The target was the plasmid stabilization protein from Sulfuricurvum.

Target sequence: MPHNIVYLEHAYTDLEIILDHIAEDSPSRAVEYLEFLKNGISKLSDFPHLGVMCKRKHIRRECRVLIIENYLVFYKIDEIVPTVIIGRVLHRSINYKTKKLF

Starting nanobody, numbered sequentially: EVQLVESGGRLVRTGGSLRLSCAASGDTSSIWLVGWFRQAPGKEREVVAEIIWIEGDTWHADFVKGRFTISRDNAKNTVYLQMNSLKPEDTAVYYCAAAARTYSGAFLAHWGQGTQVTVSS

This is the structural model for those sequences.
Amino acid sequence: MPHNIVYLEHAYTDLEIILDHIAEDSPSRAVEYLEFLKNGISKLSDFPHLGVMCKRKHIRRECRVLIIENYLVFYKIDEIVPTVIIGRVLHRSINYKTKKLF
Amino acid sequence: EVQLVESGGRLVRTGGSLRLSCAASGDTSSIWLVGWFRQAPGKEREVVAEIIWIEGDTWHADFVKGRFTISRDNAKNTVYLQMNSLKPEDTAVYYCAAAARTYSGAFLAHWGQGTQVTVSS
């Protein structure tokens, strides 16, 4: 079974903020970029270990980070019910070390 | 583009051992991760093991833990799956696949053709 991908509430809110920002300039580009991000995240279904471990980014948490262009996708893996849990989607410029990730 | 070719699948007895190979060619510098997958008749494909191409970090599914080992030979651009203590339920077509990084920072999947492993009683 490929891993299911589950977005937590914060991750969904993060994506809405990204889309709203782009949509101020171009609604069609916002839709295309959302699809681009979701397609990149969807690769975790077969390749859940694509992201680097959070400790390699000096984050003291049990998680992984997938990098898509300028965005960091913070996620963790539940191997019992094979699921990838997306916690946050943040621009790399954001001080993510001070933020709640899950 | 990345090409992957699996080899080494054959018939083996229960308790036996087998090593599968996955040779990568083409734009191998774009490869980030290689995984071994399997699909038995009538079942969904499942991930068996993964290896980070550069760093060598590995992961193995619980159903093969202690029996299978993924490894890489950097000089040959080849990833292996060493399979020990084989059971009839390990019978499947085994695939290797690579996640290769694109210029946009996303990943594309590249799949091999598969190699049949059959474990007899």

All structures and effects on binding were predicted by computation, and none was measured.

The first variant carried F107→Y in CDR3, where the phenylalanine lay against target L50 and L66. With this mutation, the binder was predicted to bind about as well as before, so the starting design remained the parent, the design to beat. Tyrosine kept both contacts and added a hydrogen bond to the backbone of target I67, without evident benefit.

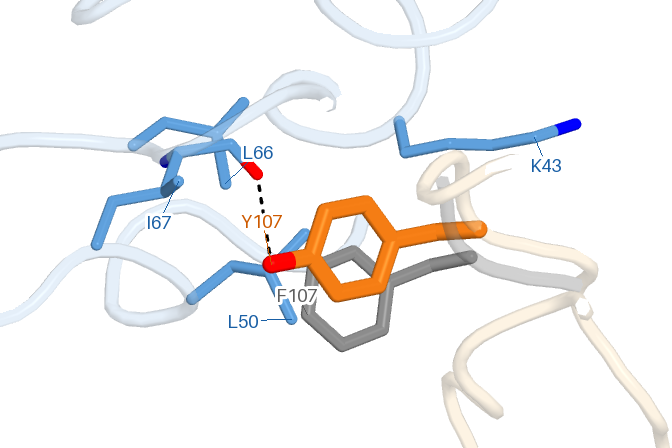
F107→Y, with the old side chain in gray, the new one in orange, and target K43, L50, L66 and I67 in blue. The close-ups each come from a single predicted structure, whose polar contacts are dashed; only those that persist from model to model count as bonds in the text.

L33→Y replaced a CDR1 leucine that touched target F47, H49 and L50. Its effect on binding was evaluated, and the prediction was strongly unfavorable. The variant had no reliable bound structure and was dropped. The space beside these residues was probably too tight for an aromatic ring.

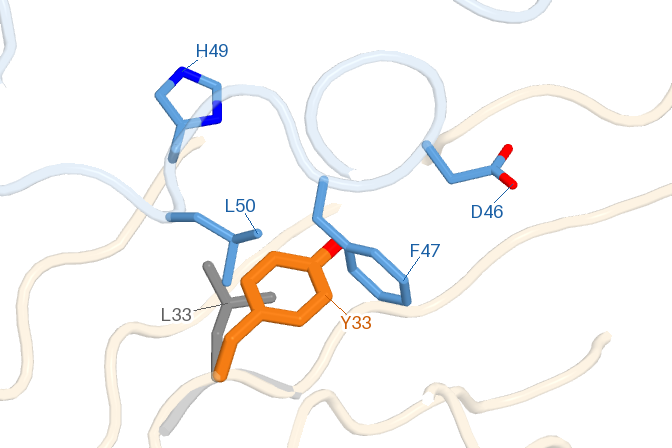
L33→Y laid onto the parent's pose, with target D46, F47, H49 and L50.

R101→P removed a CDR3 arginine that only grazed target I67. In short, binding was likely unchanged, and the parent stayed. Proline made no lasting contact with the target, and the arginine apparently had little to lose in this setting.

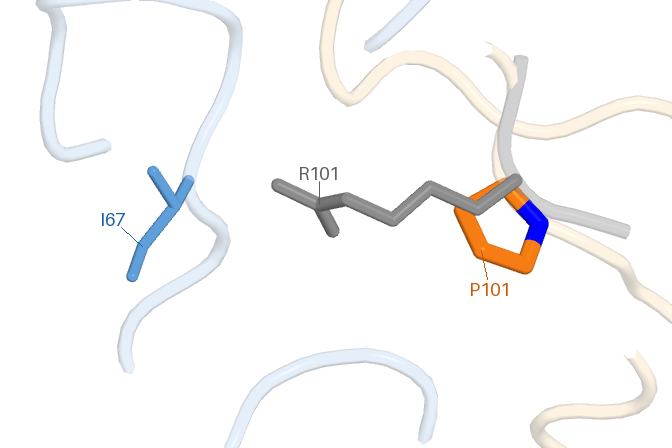
R101→P beside target I67.

In CDR2, W59→N replaced a tryptophan that rested on target H49 and E79 and hydrogen-bonded to the latter. Swapping in asparagine gave a weaker predicted binder, which was not kept. No dependable pose emerged, so the loss of the broad indole surface was only a plausible cause.

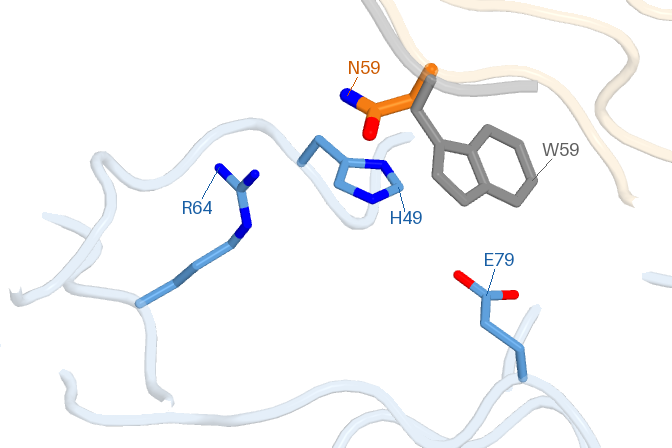
W59→N with target H49, R64 and E79.

A109→F enlarged a CDR3 alanine that touched target F47. This variant's computed binding was on par with that of the parent, which was retained. The ring reached target K43, F47 and L50, and framework contacts shifted, but binder W32 and L33 lost their packing against target L50. Gains and losses may have cancelled.

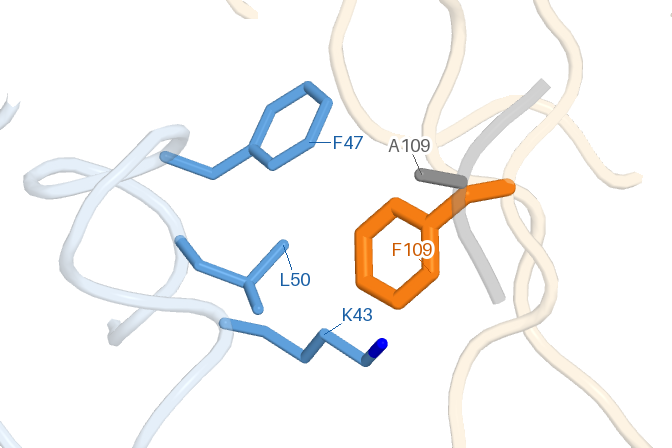
A109→F with target K43, F47 and L50.

A106→N put an amide on a CDR3 residue that had rested against target F36. With this mutation, the binder was expected to bind far more avidly, and the variant became the parent. Asparagine kept that contact and hydrogen-bonded to the backbone of target F36 and G40, both in a helix. Binder G105 gained a main-chain bond to target E69, while binder W32 lost its bond to the backbone of target L50. The short polar side chain probably anchored CDR3 against the helix.

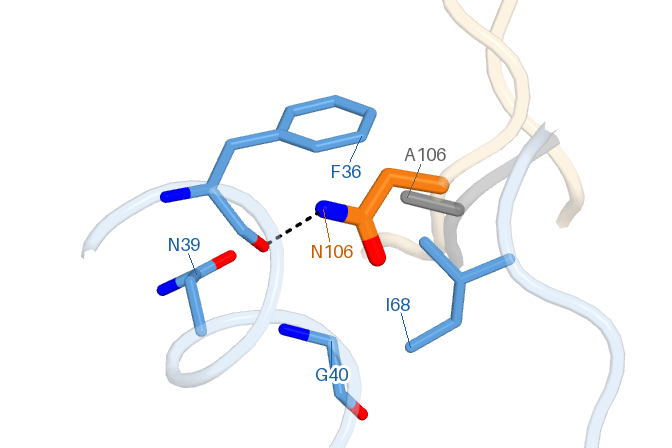
A106→N with target F36, N39, G40 and I68.

W59→Q changed the CDR2 tryptophan, which in the new parent both lay against target H49 and hydrogen-bonded to it. The computed verdict was strongly unfavorable, and tryptophan stayed. Glutamine still touched the histidine but made no hydrogen bond, and binder A99 lost contact with target L50. A flexible amide seemed a poor substitute for a rigid ring.

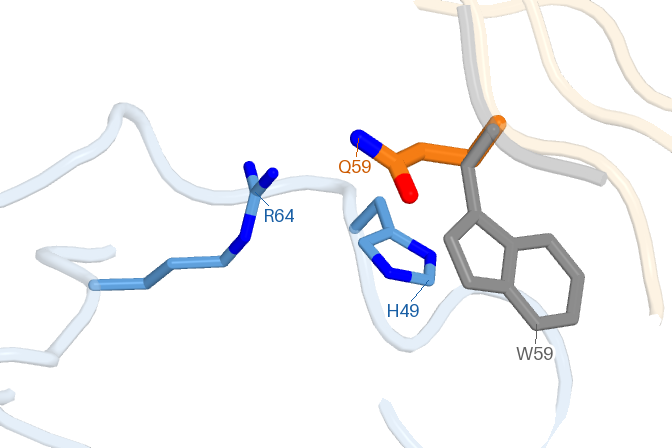
W59→Q with target H49 and R64.

R101→V replaced the CDR3 arginine, which by now hydrogen-bonded to the backbone of target I67. The upshot was likely much worse binding, and the variant was set aside. Valine made no stable contact, and the bond between binder G105 and target E69 disappeared. Position 101 had tolerated proline earlier, so the arginine appeared to matter once it engaged the target backbone.

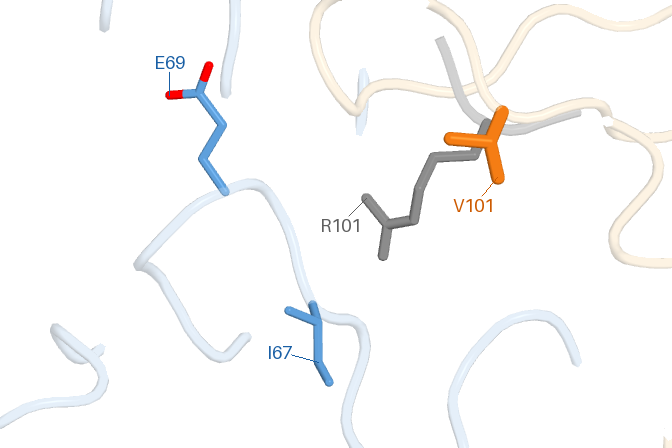
R101→V with target I67 and E69.

N106→G removed the CDR3 side chain that lay on target F36 and bonded to the backbone of F36 and G40. With glycine swapped in, the modelled binder ended up weaker, so asparagine was kept. Glycine merely brushed F36 and made neither bond, supporting the idea that the amide served as an anchor.

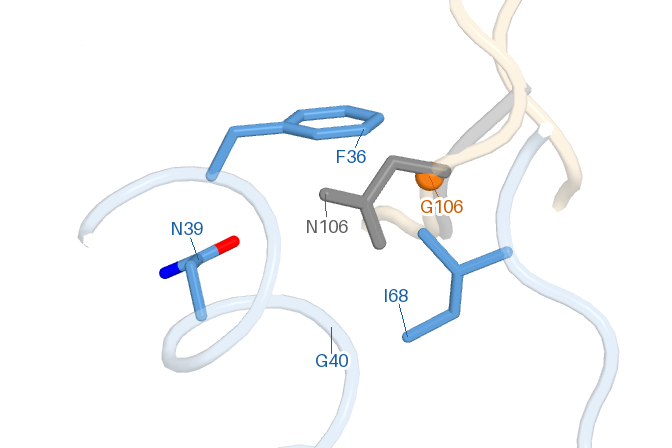
N106→G with target F36, N39, G40 and I68.

E50→Y altered a CDR2 glutamate that sat against target F47 and P48 and hydrogen-bonded to both the backbone and side chain of H49. Predicted binding for this variant was far weaker than the parent's, and it was discarded. It could not be placed confidently on the target. Tyrosine presumably could not reproduce the carboxylate's hydrogen bonds, and its bulk may have added to the cost.

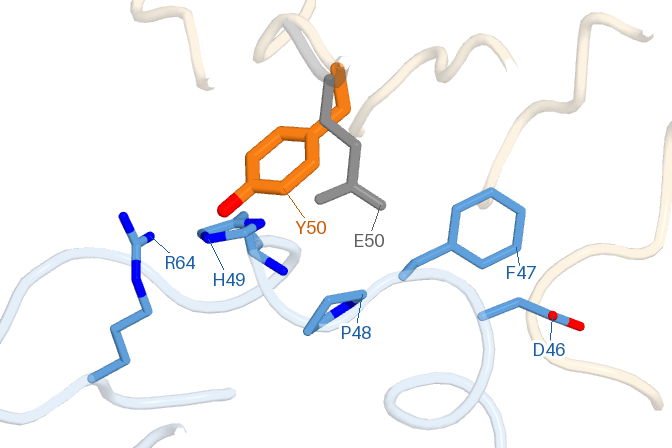
E50→Y laid onto the parent's pose, with target D46, F47, P48, H49 and R64.

A109→L lengthened the CDR3 alanine next to target F47. With leucine there, the binder was predicted to bind less avidly, and the parent stood. Leucine touched target K43 as well as F47, but binder E50, A99 and R101 lost contacts with target P48, L50 and I67, respectively. As with phenylalanine, extra bulk seemed to buy local contact at the expense of other positions.

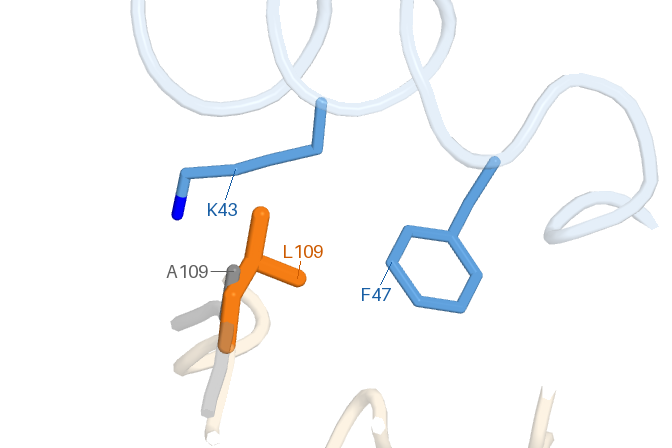
A109→L with target K43 and F47.

N106→E put a longer, charged side chain in place of the CDR3 asparagine bonded to the backbone of target F36 and G40. On evaluation, the predicted effect was strongly unfavorable, and the mutation was rejected. Glutamate still touched F36 but bonded to target N39 instead, and binder G105 lost its bond to target E69. A carboxylate cannot donate hydrogen bonds to backbone carbonyls, which may explain the difference.

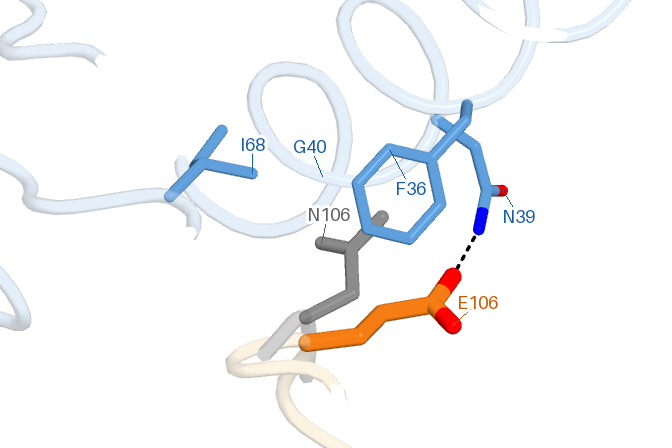
N106→E with target F36, N39, G40 and I68.

W59→A cut back the CDR2 tryptophan that contacted and hydrogen-bonded to target H49. Put briefly, binding was likely worse, and the parent was unchanged. Alanine still touched the histidine, but the bond was gone, as were target contacts made by binder A99, R101 and G105. Every smaller replacement had fallen short, suggesting a need for the indole, although the contacts did not explain why glutamine cost more than alanine.

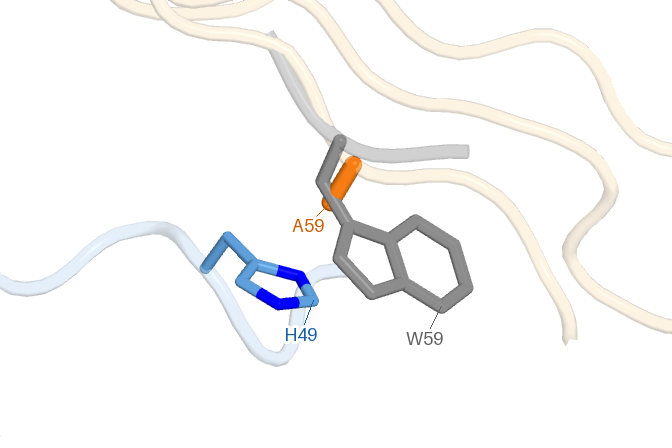
W59→A beside target H49.

F107→Y was tried again, now in the parent carrying N106, where the CDR3 phenylalanine still lay on target L50 and L66. The swap yielded a stronger predicted binder, which became the parent. Tyrosine preserved both contacts, leaned on target I67 and hydrogen-bonded to its backbone. That bond had also formed in the earlier, neutral variant, so it perhaps paid off only once N106 held the loop in place.

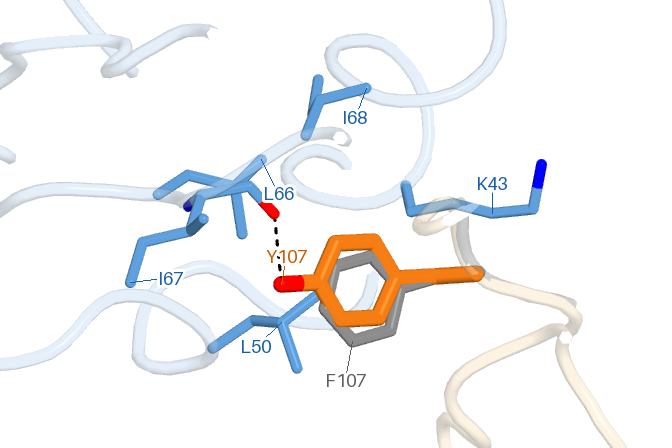
F107→Y with target K43, L50, L66, I67 and I68.

G105→N added a side chain to the CDR3 glycine whose backbone bonded to that of target E69. This variant's modelled binding was far weaker than the parent's, so glycine remained. Asparagine only skimmed target I67, I68 and E69. The main-chain bond vanished, along with those from binder R101 to target I67 and from binder N106 to target F36. The loop probably needed glycine's small size or conformational freedom.

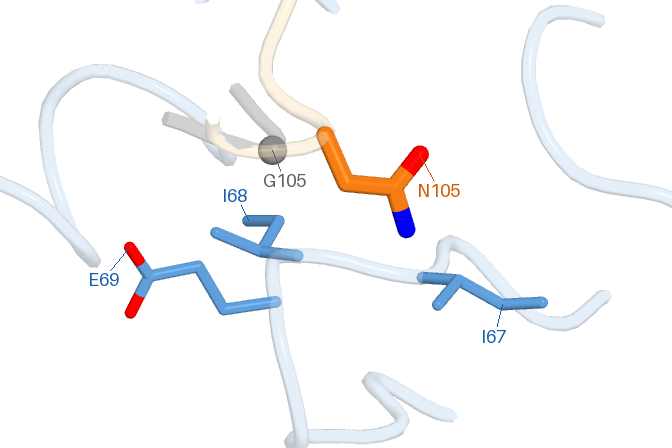
G105→N with target I67, I68 and E69.

L33→I moved the branch point of the CDR1 side chain touching target F47, H49 and L50. With isoleucine, the binder was expected to bind more avidly, and the mutation was carried forward. The same target residues were contacted, while binder A109 lost touch with target F47. The contacts did not explain the gain, though a closer fit of shape was possible.

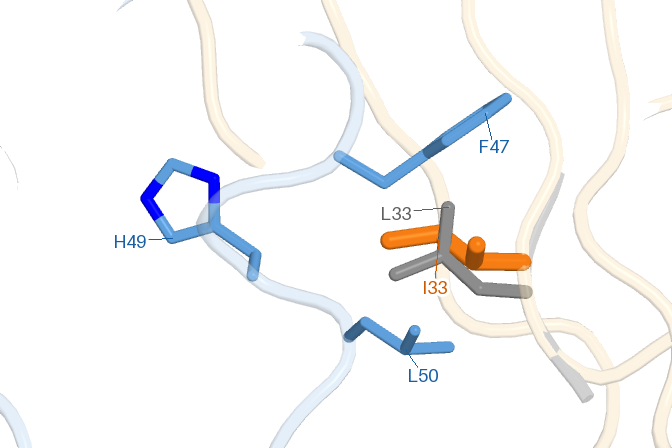
L33→I with target F47, H49 and L50.

E50→I placed a hydrocarbon where the CDR2 glutamate met target F47 and P48 and hydrogen-bonded to H49. The computed call was strongly unfavorable, and glutamate was retained. As with tyrosine, no trustworthy pose was obtained. The shared result for aliphatic and aromatic replacements pointed to the lost carboxylate as the likely cause.

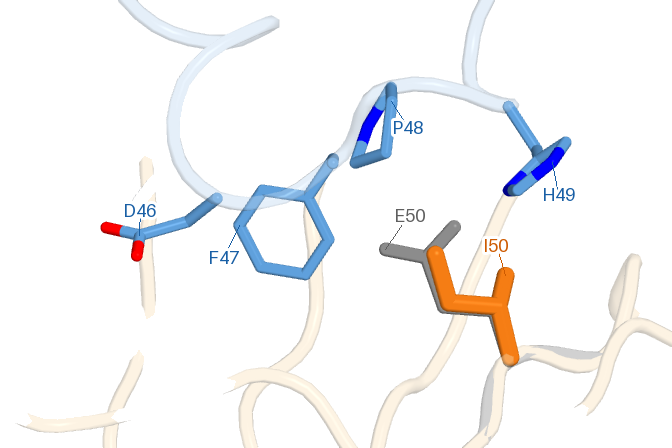
E50→I laid onto the parent's pose, with target D46, F47, P48 and H49.

Y107→L replaced the CDR3 tyrosine that covered target L50, L66 and I67 and bonded to the I67 backbone. The short answer was likely much worse binding, and the variant went no further. Leucine instead lay against target K43, with its backbone bonded to target N39 and K43, and binder A99, S104 and G105 lost contacts. Without an aromatic ring here, the loop apparently settled differently.

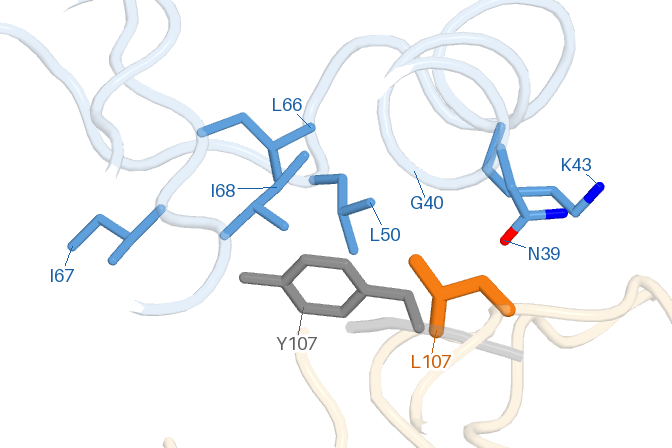
Y107→L with target N39, K43, L50, L66 and I67 among the residues drawn.

W32→Q exchanged a CDR1 tryptophan resting on target L50 for a smaller, polar residue. With glutamine swapped in, the binder came out stronger in the prediction and became the parent. Glutamine touched the same leucine and no other contact changed, leaving the gain unexplained.

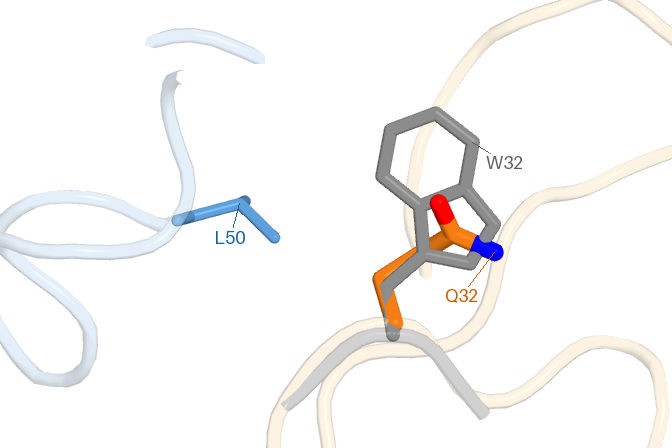
W32→Q beside target L50.

The best design overall carried W32→Q + L33→I + A106→N + F107→Y and was predicted to bind far better than the starting nanobody, with a confidently modelled interface.

Final sequence: EVQLVESGGRLVRTGGSLRLSCAASGDTSSIQIVGWFRQAPGKEREVVAEIIWIEGDTWHADFVKGRFTISRDNAKNTVYLQMNSLKPEDTAVYYCAAAARTYSGNYLAHWGQGTQVTVSS

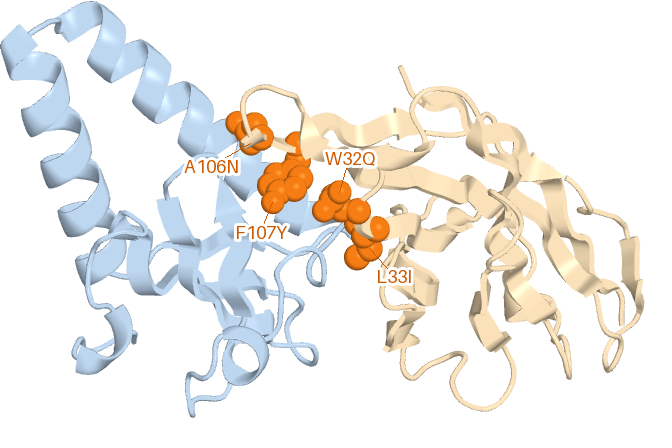
The final complex, with the target in pale blue, the binder in pale orange, and the side chains of binder Q32, I33, N106 and Y107 as orange spheres.

The predictions favored a binder that closely surrounded the target's F47–L50 loop. This called for a compact, branched hydrocarbon at binder position 33, glutamate at 50 to hydrogen-bond to target H49, and tryptophan at 59 against the same histidine. At binder position 32, glutamine was preferred to tryptophan. Salt bridges from binder R45 to target D46, and from binder E55 and D57 to target R56, were also present, though no mutation tested them.

In CDR3, the predictions favored hydrogen bonds to the target's backbone: arginine at 101 for target I67, glycine at 105 for target E69, asparagine at 106 for the helix at target F36 and, alongside that asparagine, tyrosine at 107 to cover target L50 and L66 while bonding to I67. They disfavored tyrosine at binder position 33, hydrophobic replacements at 50, smaller residues at 59, valine at 101, asparagine at 105, glycine or glutamate at 106, and leucine at 107. Added bulk at 109 brought no predicted benefit, probably because its new contacts displaced existing ones.